The starting design is a nanobody (VHH) modelled against a largely helical face of an XRE family transcriptional regulator from Comamonas terrigena.

Target sequence: MAAVPKVKPNPEVVLSKATLNAAMQLGLNNAELAKVLGISEPSISRIASGSRHIDPHSREGQTALILVRIFRALDLLVGGDSSARNAWMTSHNKVIASVPKAAIQTVPGLVHTIDYLDGMKGAA

Starting design: QVQLQESGGGVVGPGGSLRLACAFSGRTYSLVNEAWFRQTPGEERDFVAAIVVFSNDTSYGDFVEGRFTITRDNAKNTVNLQMNFLKPEDTADYYCAADRDFTDLDRFAYWGQGTQVTVSS

In silico complex, binder last:
Amino acid sequence: MAAVPKVKPNPEVVLSKATLNAAMQLGLNNAELAKVLGISEPSISRIASGSRHIDPHSREGQTALILVRIFRALDLLVGGDSSARNAWMTSHNKVIASVPKAAIQTVPGLVHTIDYLDGMKGAA
Amino acid sequence: QVQLQESGGGVVGPGGSLRLACAFSGRTYSLVNEAWFRQTPGEERDFVAAIVVFSNDTSYGDFVEGRFTITRDNAKNTVNLQMNFLKPEDTADYYCAADRDFTDLDRFAYWGQGTQVTVSS
């Protein structure tokens, strides 16, 4: 079987870094990220400073995983073009029936956005 | 469904270099952790290197000792392993692996078929 790494990465640290990077790349400020994760802005600040980490098993951890997947799916779709990525996030999307940046700040909108990106062209 | 395909293996003299590539296809945007392992005959697989897809955080097995570098090309959806200063003990089958789960980062659900690296004396 595959050997277990001698030094295991800490999932909370990894998810926290990935979430902060996804938020930055998607153009979310701390207030918007707080709404995505369903936690307070002071909690976002503690995560950013490293004094708190996101637990992957928590409710905010599950929403953080979806946010990270949205960034990955969108970035692959636009071939790494940050300008195209930002335009997609801020333009009204007919299938999502909203601006994606606003849509992801509610749980139904977050799920609808990843479902759209999973469908490649939103035919779901 | 995720498929992984390694390339770049071969034969090289001691001190030489090789660059391995792993191409991902299928539903790859859910992957969060991508890695290289190696296996010599009669032994268990050894961890070589890993990269977290979104943050580019990397980790390496102790035996790497700064000789190998893992990088990711997000546009091509490939992960690469640059191997420098190769030694005969680096001779092995090299496998790429991936997983979509942040809850256990030392587990890999998806595996390639392997590419042979031989460092001849």

Residues are numbered sequentially along each chain, not by an antibody scheme. The binder's CDR1 loop meets a charged patch, where its Arg27 forms a salt bridge with target Asp118 and its Tyr29 lies against target Arg72, Ala73 and Asp118. In CDR2, Phe54 rests on target Ala18, Val68 and Arg72. CDR3 sets Phe102 and Leu105 on a nonpolar patch around target Val14, while its Asp106 pairs with target Lys8.

All structures and outcomes here come from computation, not experiment. Each variant is made from the running best and compared with it.

## Variant 1: positions 30 and 100

What follows from changing serine 30 to arginine in CDR1 and arginine 100 to aspartate in CDR3?

Result: The pair is predicted to be beneficial and becomes the running best. Binder Arg30 lies against target Arg69 as the serine did, despite their like charges. Asp100 gains a backbone hydrogen bond to that same target residue, whereas Arg100 had no steady contact. An acid may suit this positive neighborhood, but neither substitution is tested alone.

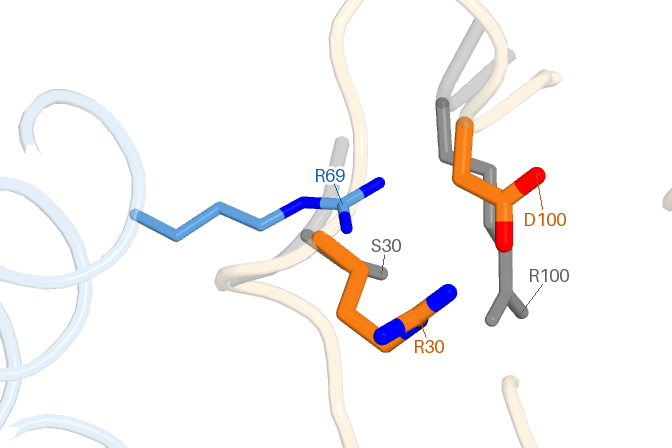
Serine 30 to arginine and arginine 100 to aspartate beside target Arg69, with old side chains gray, new ones orange and the target blue. Dashes in these pictures mark polar contacts in a single prediction; only those that persist from model to model count as bonds in the text.

## Variant 2: positions 29, 55 and 103

How does the binder fare with tyrosine 29 to serine in CDR1, serine 55 to glycine in CDR2 and threonine 103 to serine in CDR3?

Result: It is predicted to bind more weakly, so the running best stands. Tyr29 spanned target Arg69, Arg72, Ala73, Ile114 and Asp118, while serine keeps only the Ala73 contact and a hydrogen bond to Asp118. Position 55 loses target Lys17, and position 103 loses target Pro56. Reduced packing is a likely cause.

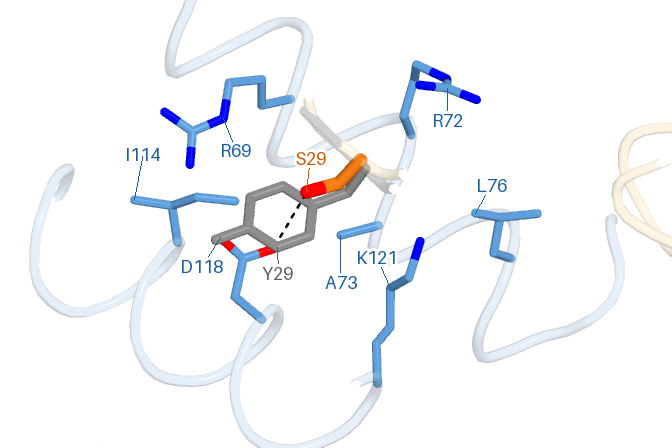
Tyrosine 29 to serine, with target Arg72, Ala73 and Asp118.

## Variant 3: positions 29 and 103

What is the effect of tyrosine 29 to glutamate with threonine 103 to leucine?

Result: The combination is predicted to be strongly deleterious and is dropped. The binder cannot be placed reliably, so its new contacts are unknown. Trading an aromatic ring for a negative charge beside target Asp118 could be costly, though the leucine may also contribute.

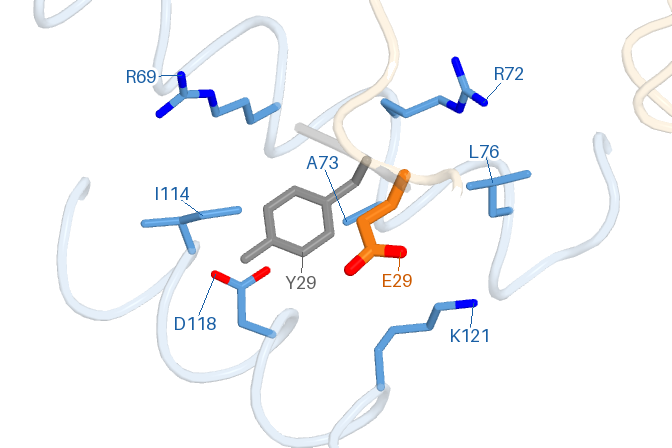
Tyrosine 29 to glutamate, with target Arg69, Arg72 and Asp118.

## Variant 4: positions 29 and 103

What about two amides, tyrosine 29 to glutamine and threonine 103 to asparagine?

Result: Much weaker binding is predicted, and neither is kept. No dependable arrangement of the complex emerges. Both new side chains are uncharged, which points toward lost packing, either from the tyrosine ring or where the threonine met target Pro56 and His57.

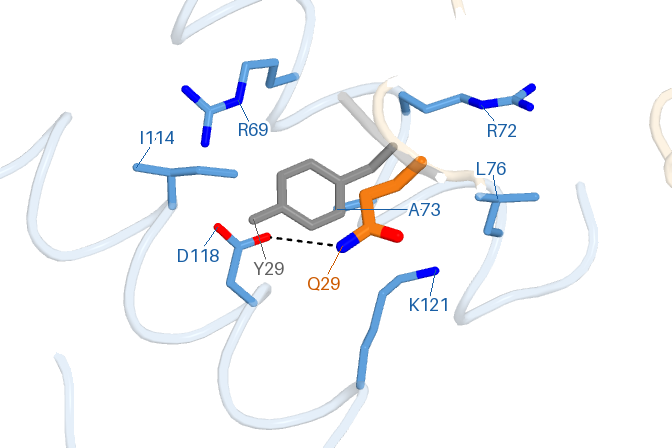
Tyrosine 29 to glutamine, with target Ala73, Ile114 and Asp118.

## Variant 5: positions 30 and 57

What comes of arginine 30 to tryptophan in CDR1 and aspartate 57 to serine in CDR2?

Result: Together they are predicted to be neutral, and the running best is unchanged. Trp30 keeps contact with target Arg69, adds a backbone hydrogen bond to it, and reaches target Ile114 and Asp118. Ser57 touches target Pro9 but gives up the aspartate's salt bridge to target Lys17. Gains and losses may cancel.

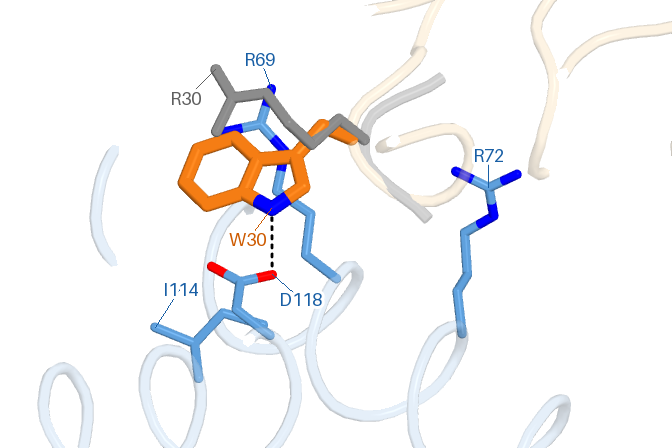
Arginine 30 to tryptophan, with target Arg69, Ile114 and Asp118.

## Variant 6: position 57

What does aspartate 57 to arginine do on its own?

Result: This variant is predicted to bind far more weakly and is set aside. Its placement is uncertain, but the substitution puts a positive charge where an acid paired with target Lys17. Since serine was tolerated here alongside Trp30, repulsion or bulk may matter more than the missing salt bridge.

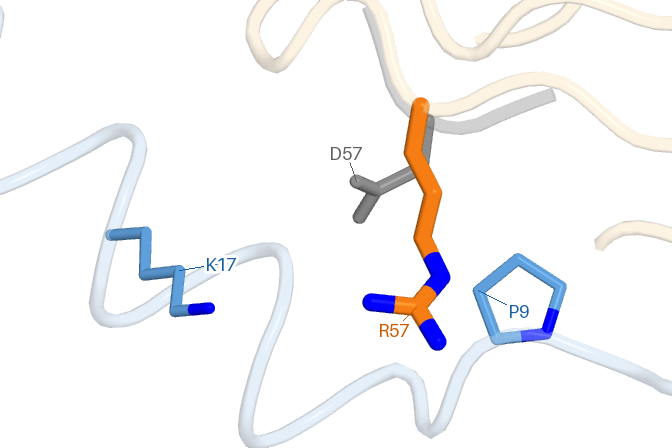
Aspartate 57 to arginine, with target Pro9 and Lys17.

## Variant 7: positions 59 and 105

How do serine 59 to aspartate in CDR2 and leucine 105 to glutamate in CDR3 affect the design?

Result: They are predicted to be deleterious and are not retained. Leu105 covered target Pro9, Pro11 and Val14, whereas glutamate makes only a backbone hydrogen bond to target Lys8. That lysine's salt bridge moves from binder Asp106 to Asp99, and position 59 loses its faint contact with target Val7. A charged group probably covers the nonpolar patch poorly.

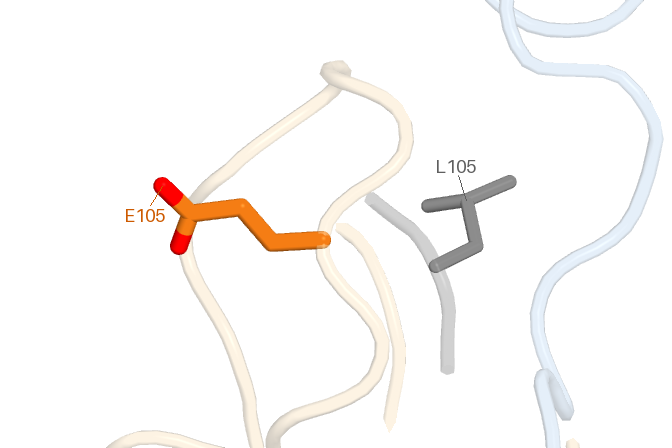
Leucine 105 to glutamate, with the old binder laid onto the new pose.

## Variant 8: position 32

What happens on changing valine 32 to tyrosine in CDR1?

Result: Weaker binding is predicted, so valine stays. It only grazed target Leu65, and the tyrosine variant gives no trustworthy model of the complex. There may be too little room for a ring, though no contacts confirm this.

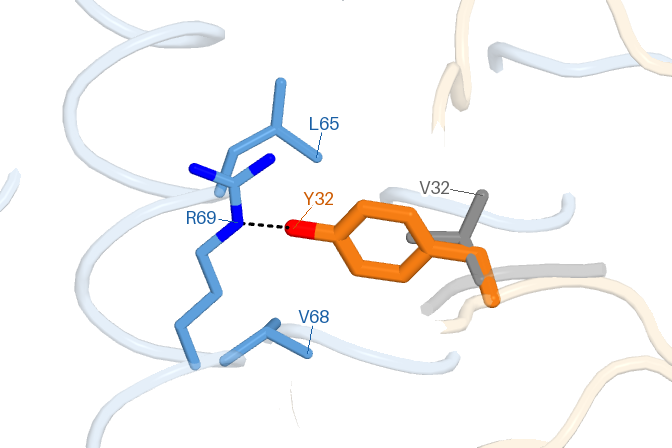
Valine 32 to tyrosine, with target Leu65, Val68 and Arg69.

## Variant 9: positions 29 and 54

What follows from tyrosine 29 to serine in CDR1 with phenylalanine 54 to aspartate in CDR2?

Result: The pair is predicted to be strongly deleterious and is discarded. The binder finds no convincing position. Both original rings lay against target Arg72, and Phe54 also covered target Ala18 and Val68. Aspartate there would likely shed water at a cost that those nonpolar residues cannot repay.

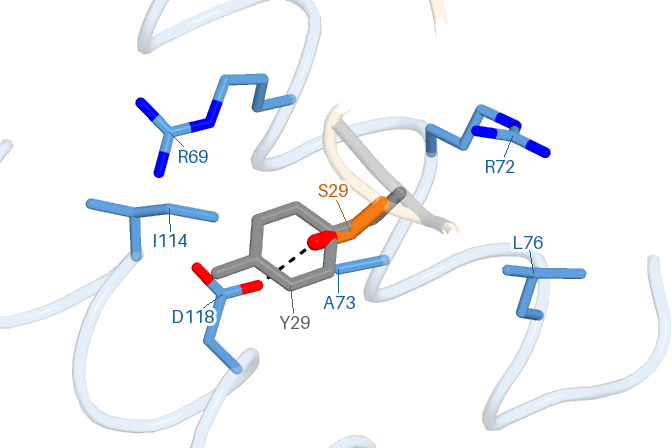
Tyrosine 29 to serine, with target Arg69, Arg72 and Ile114.

## Variant 10: positions 27, 29 and 106

How does the design respond to arginine 27 to tyrosine and tyrosine 29 to phenylalanine in CDR1, plus aspartate 106 to lysine in CDR3?

Result: It is predicted to bind more weakly, and the running best holds. The new contacts cannot be read with confidence. Chemically, the substitutions remove the groups that formed salt bridges to target Asp118 and Lys8, along with the tyrosine hydroxyl at position 29. Any of these losses could matter.

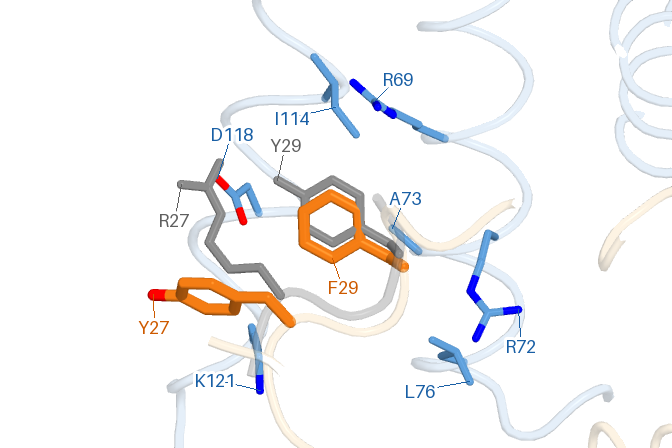
Tyrosine 29 to phenylalanine and arginine 27 to tyrosine, with target Arg72, Asp118 and Lys121.

## Variant 11: position 101

What is the effect of aspartate 101 to serine in CDR3?

Result: The substitution is predicted to be beneficial and joins the running best. Neither side chain touches the target steadily, but neighboring binder Phe102 now reaches target Ala18. The effect may be indirect, through how the loop settles.

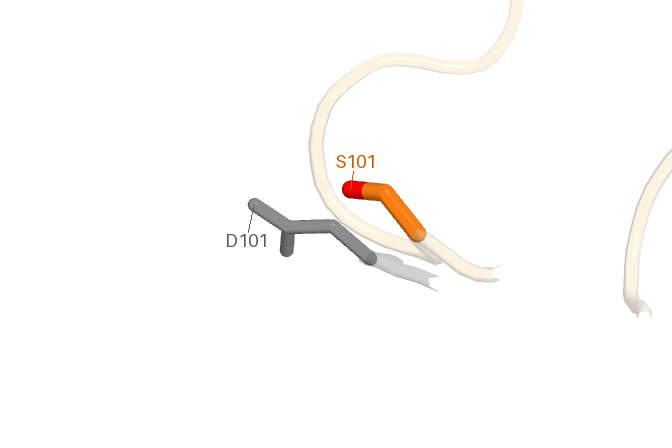
Aspartate 101 to serine, with no target residue near enough to draw.

## Variant 12: positions 29 and 102

What about tyrosine 29 to glutamate in CDR1 with phenylalanine 102 to tyrosine in CDR3?

Result: Far weaker binding is predicted, and both are rejected. The complex has no reliable geometry. Phe102 sat among target Val14, Leu15, Ala18 and Leu65, where a hydroxyl might lack a partner. However, Glu29 also appeared in variant 3 and could account for the loss itself.

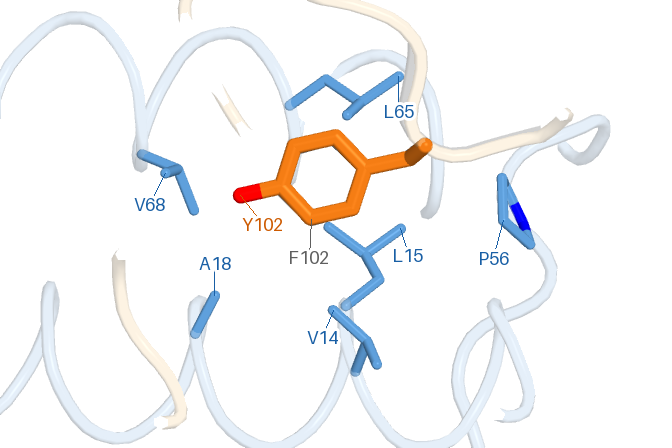
Phenylalanine 102 to tyrosine, with target Val14, Leu15, Ala18 and Leu65.

## Variant 13: position 52

What does valine 52 to isoleucine do in CDR2?

Result: This variant is predicted to bind more tightly and becomes the running best. Valine touched target Pro9 and Val14, while isoleucine touches only Pro9, and binder Ser55 loses target Lys17. A larger nonpolar side chain is reasonable beside proline, but the contacts do not explain the gain.

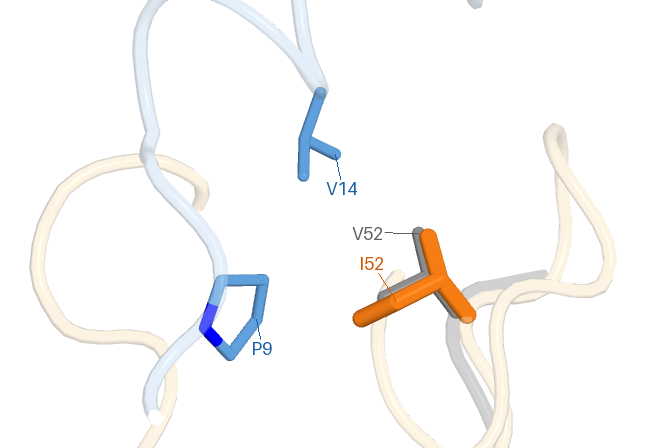
Valine 52 to isoleucine, with target Pro9 and Val14.

## Variant 14: position 105

How does leucine 105 to lysine in CDR3 fare?

Result: It is predicted to be strongly deleterious, so leucine remains. Packing against target Pro9, Pro11 and Val14 gives way to a glancing contact with target Lys8. The binder shifts, and its framework Phe47 and Asp62 lose contacts near the target's N terminus. This lone substitution suggests that the site needs a nonpolar side chain.

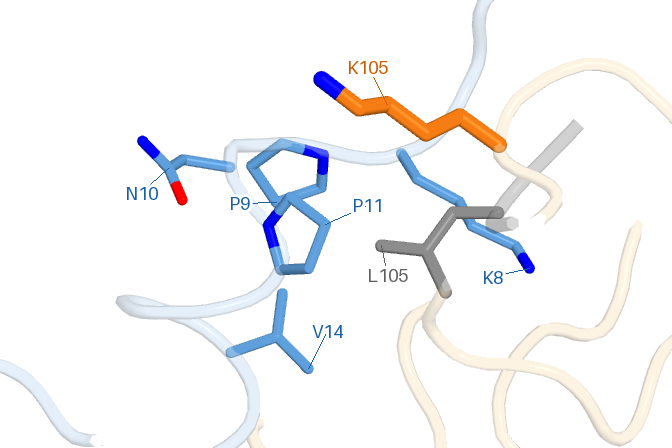
Leucine 105 to lysine, with target Lys8, Pro9, Pro11 and Val14.

## Variant 15: position 30

What comes of arginine 30 to alanine in CDR1?

Result: The variant is predicted to bind more weakly, and arginine is kept. Alanine removes the like-charge pairing with target Arg69 but scarcely reaches that residue. Packing by a long side chain seems to outweigh the repulsion, which fits the tolerance of tryptophan in variant 5.

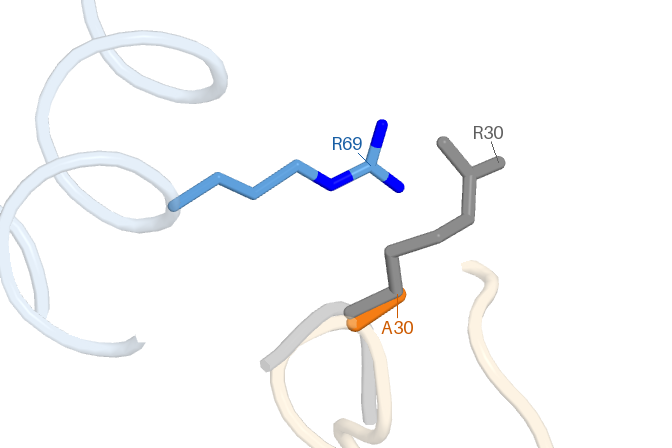
Arginine 30 to alanine, with target Arg69.

## Variant 16: positions 56, 99 and 103

What happens with asparagine 56 to aspartate in CDR2, plus aspartate 99 to serine and threonine 103 to valine in CDR3?

Result: Tighter binding is predicted, and all three enter the running best. Positions 56 and 99 have no steady target contact before or after. Thr103 by now touched only target His57, while the similarly shaped but nonpolar valine also meets target Pro56. That may help, although its share cannot be separated from the others.

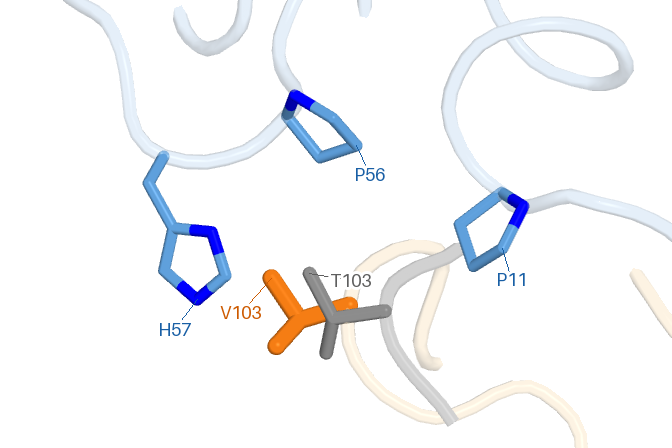
Threonine 103 to valine, with target Pro11, Pro56 and His57.

## Variant 17: positions 30 and 105

What is the effect of arginine 30 to tryptophan with leucine 105 to asparagine?

Result: The pair is predicted to be strongly deleterious and is not adopted. Trp30 still rests on target Arg69, but binder Asp100 loses its hydrogen bond there. Asn105 touches target Pro9 and hydrogen bonds to its backbone, yet loses target Pro11. Given variant 5, removing the leucine is the likelier cause.

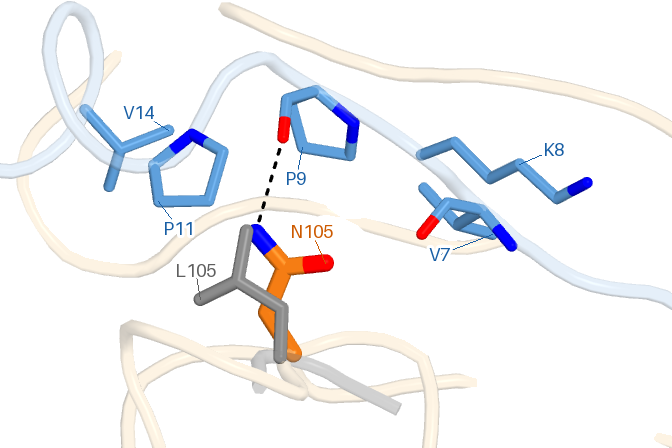
Leucine 105 to asparagine, with target Pro9, Pro11 and Val14.

## Variant 18: positions 29 and 59

How does the binder fare with tyrosine 29 to aspartate in CDR1 and serine 59 to proline in CDR2?

Result: It is predicted to bind much more weakly, leaving the running best in place. Asp29 gains a salt bridge to target Arg69, but loses target Ile114 and faces the like charge of target Asp118, where tyrosine made a hydrogen bond. Pro59 has no steady contact and might strain the binder's backbone.

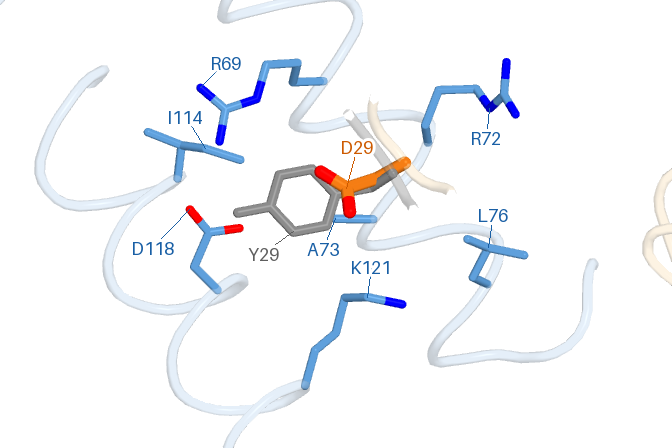
Tyrosine 29 to aspartate, with target Arg69, Ile114 and Asp118.

## The overall best design

Variant 16 is the overall best: QVQLQESGGGVVGPGGSLRLACAFSGRTYRLVNEAWFRQTPGEERDFVAAIIVFSDDTSYGDFVEGRFTITRDNAKNTVNLQMNFLKPEDTADYYCAASDSFVDLDRFAYWGQGTQVTVSS

It carries serine 30 to arginine, valine 52 to isoleucine, asparagine 56 to aspartate, aspartate 99 to serine, arginine 100 to aspartate, aspartate 101 to serine and threonine 103 to valine. It is predicted to bind far more tightly than the starting design, with moderate confidence in the modelled interface.

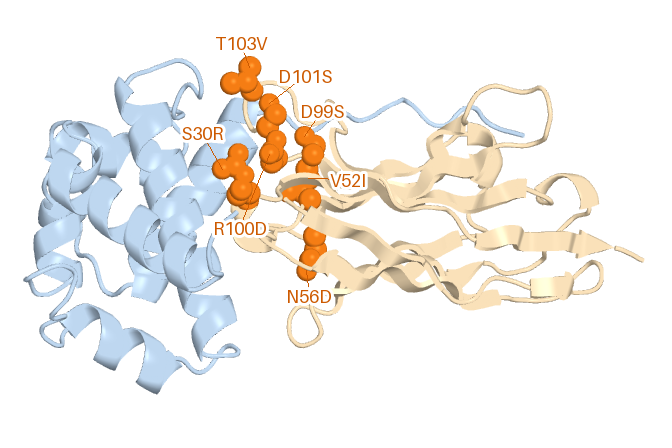
The final complex, with the target pale blue, the binder pale orange and side chains that differ from the start as orange spheres.

## What this target wants

The predictions favor aromatic and nonpolar packing, carried by binder Tyr29, Phe54, Phe102 and Leu105. Tyrosine at 29 offers both broad contact and a hydrogen bond to target Asp118, while leucine at 105 covers target Pro9 and Pro11. The evidence is most direct for the leucine, since the aromatics are only ever replaced alongside other residues.

Around this core, the predictions favor a long side chain at binder position 30, isoleucine at 52 and serine at 101, with Asp100 and Val103 supported as parts of combinations. They also favor keeping binder Arg27 and Asp106 opposite target Asp118 and Lys8. They argue against small or polar replacements for Tyr29, charged or polar residues at 105, arginine at 57 and tyrosine at 32. In these models, a new hydrogen bond or salt bridge does not make up for lost packing at the core.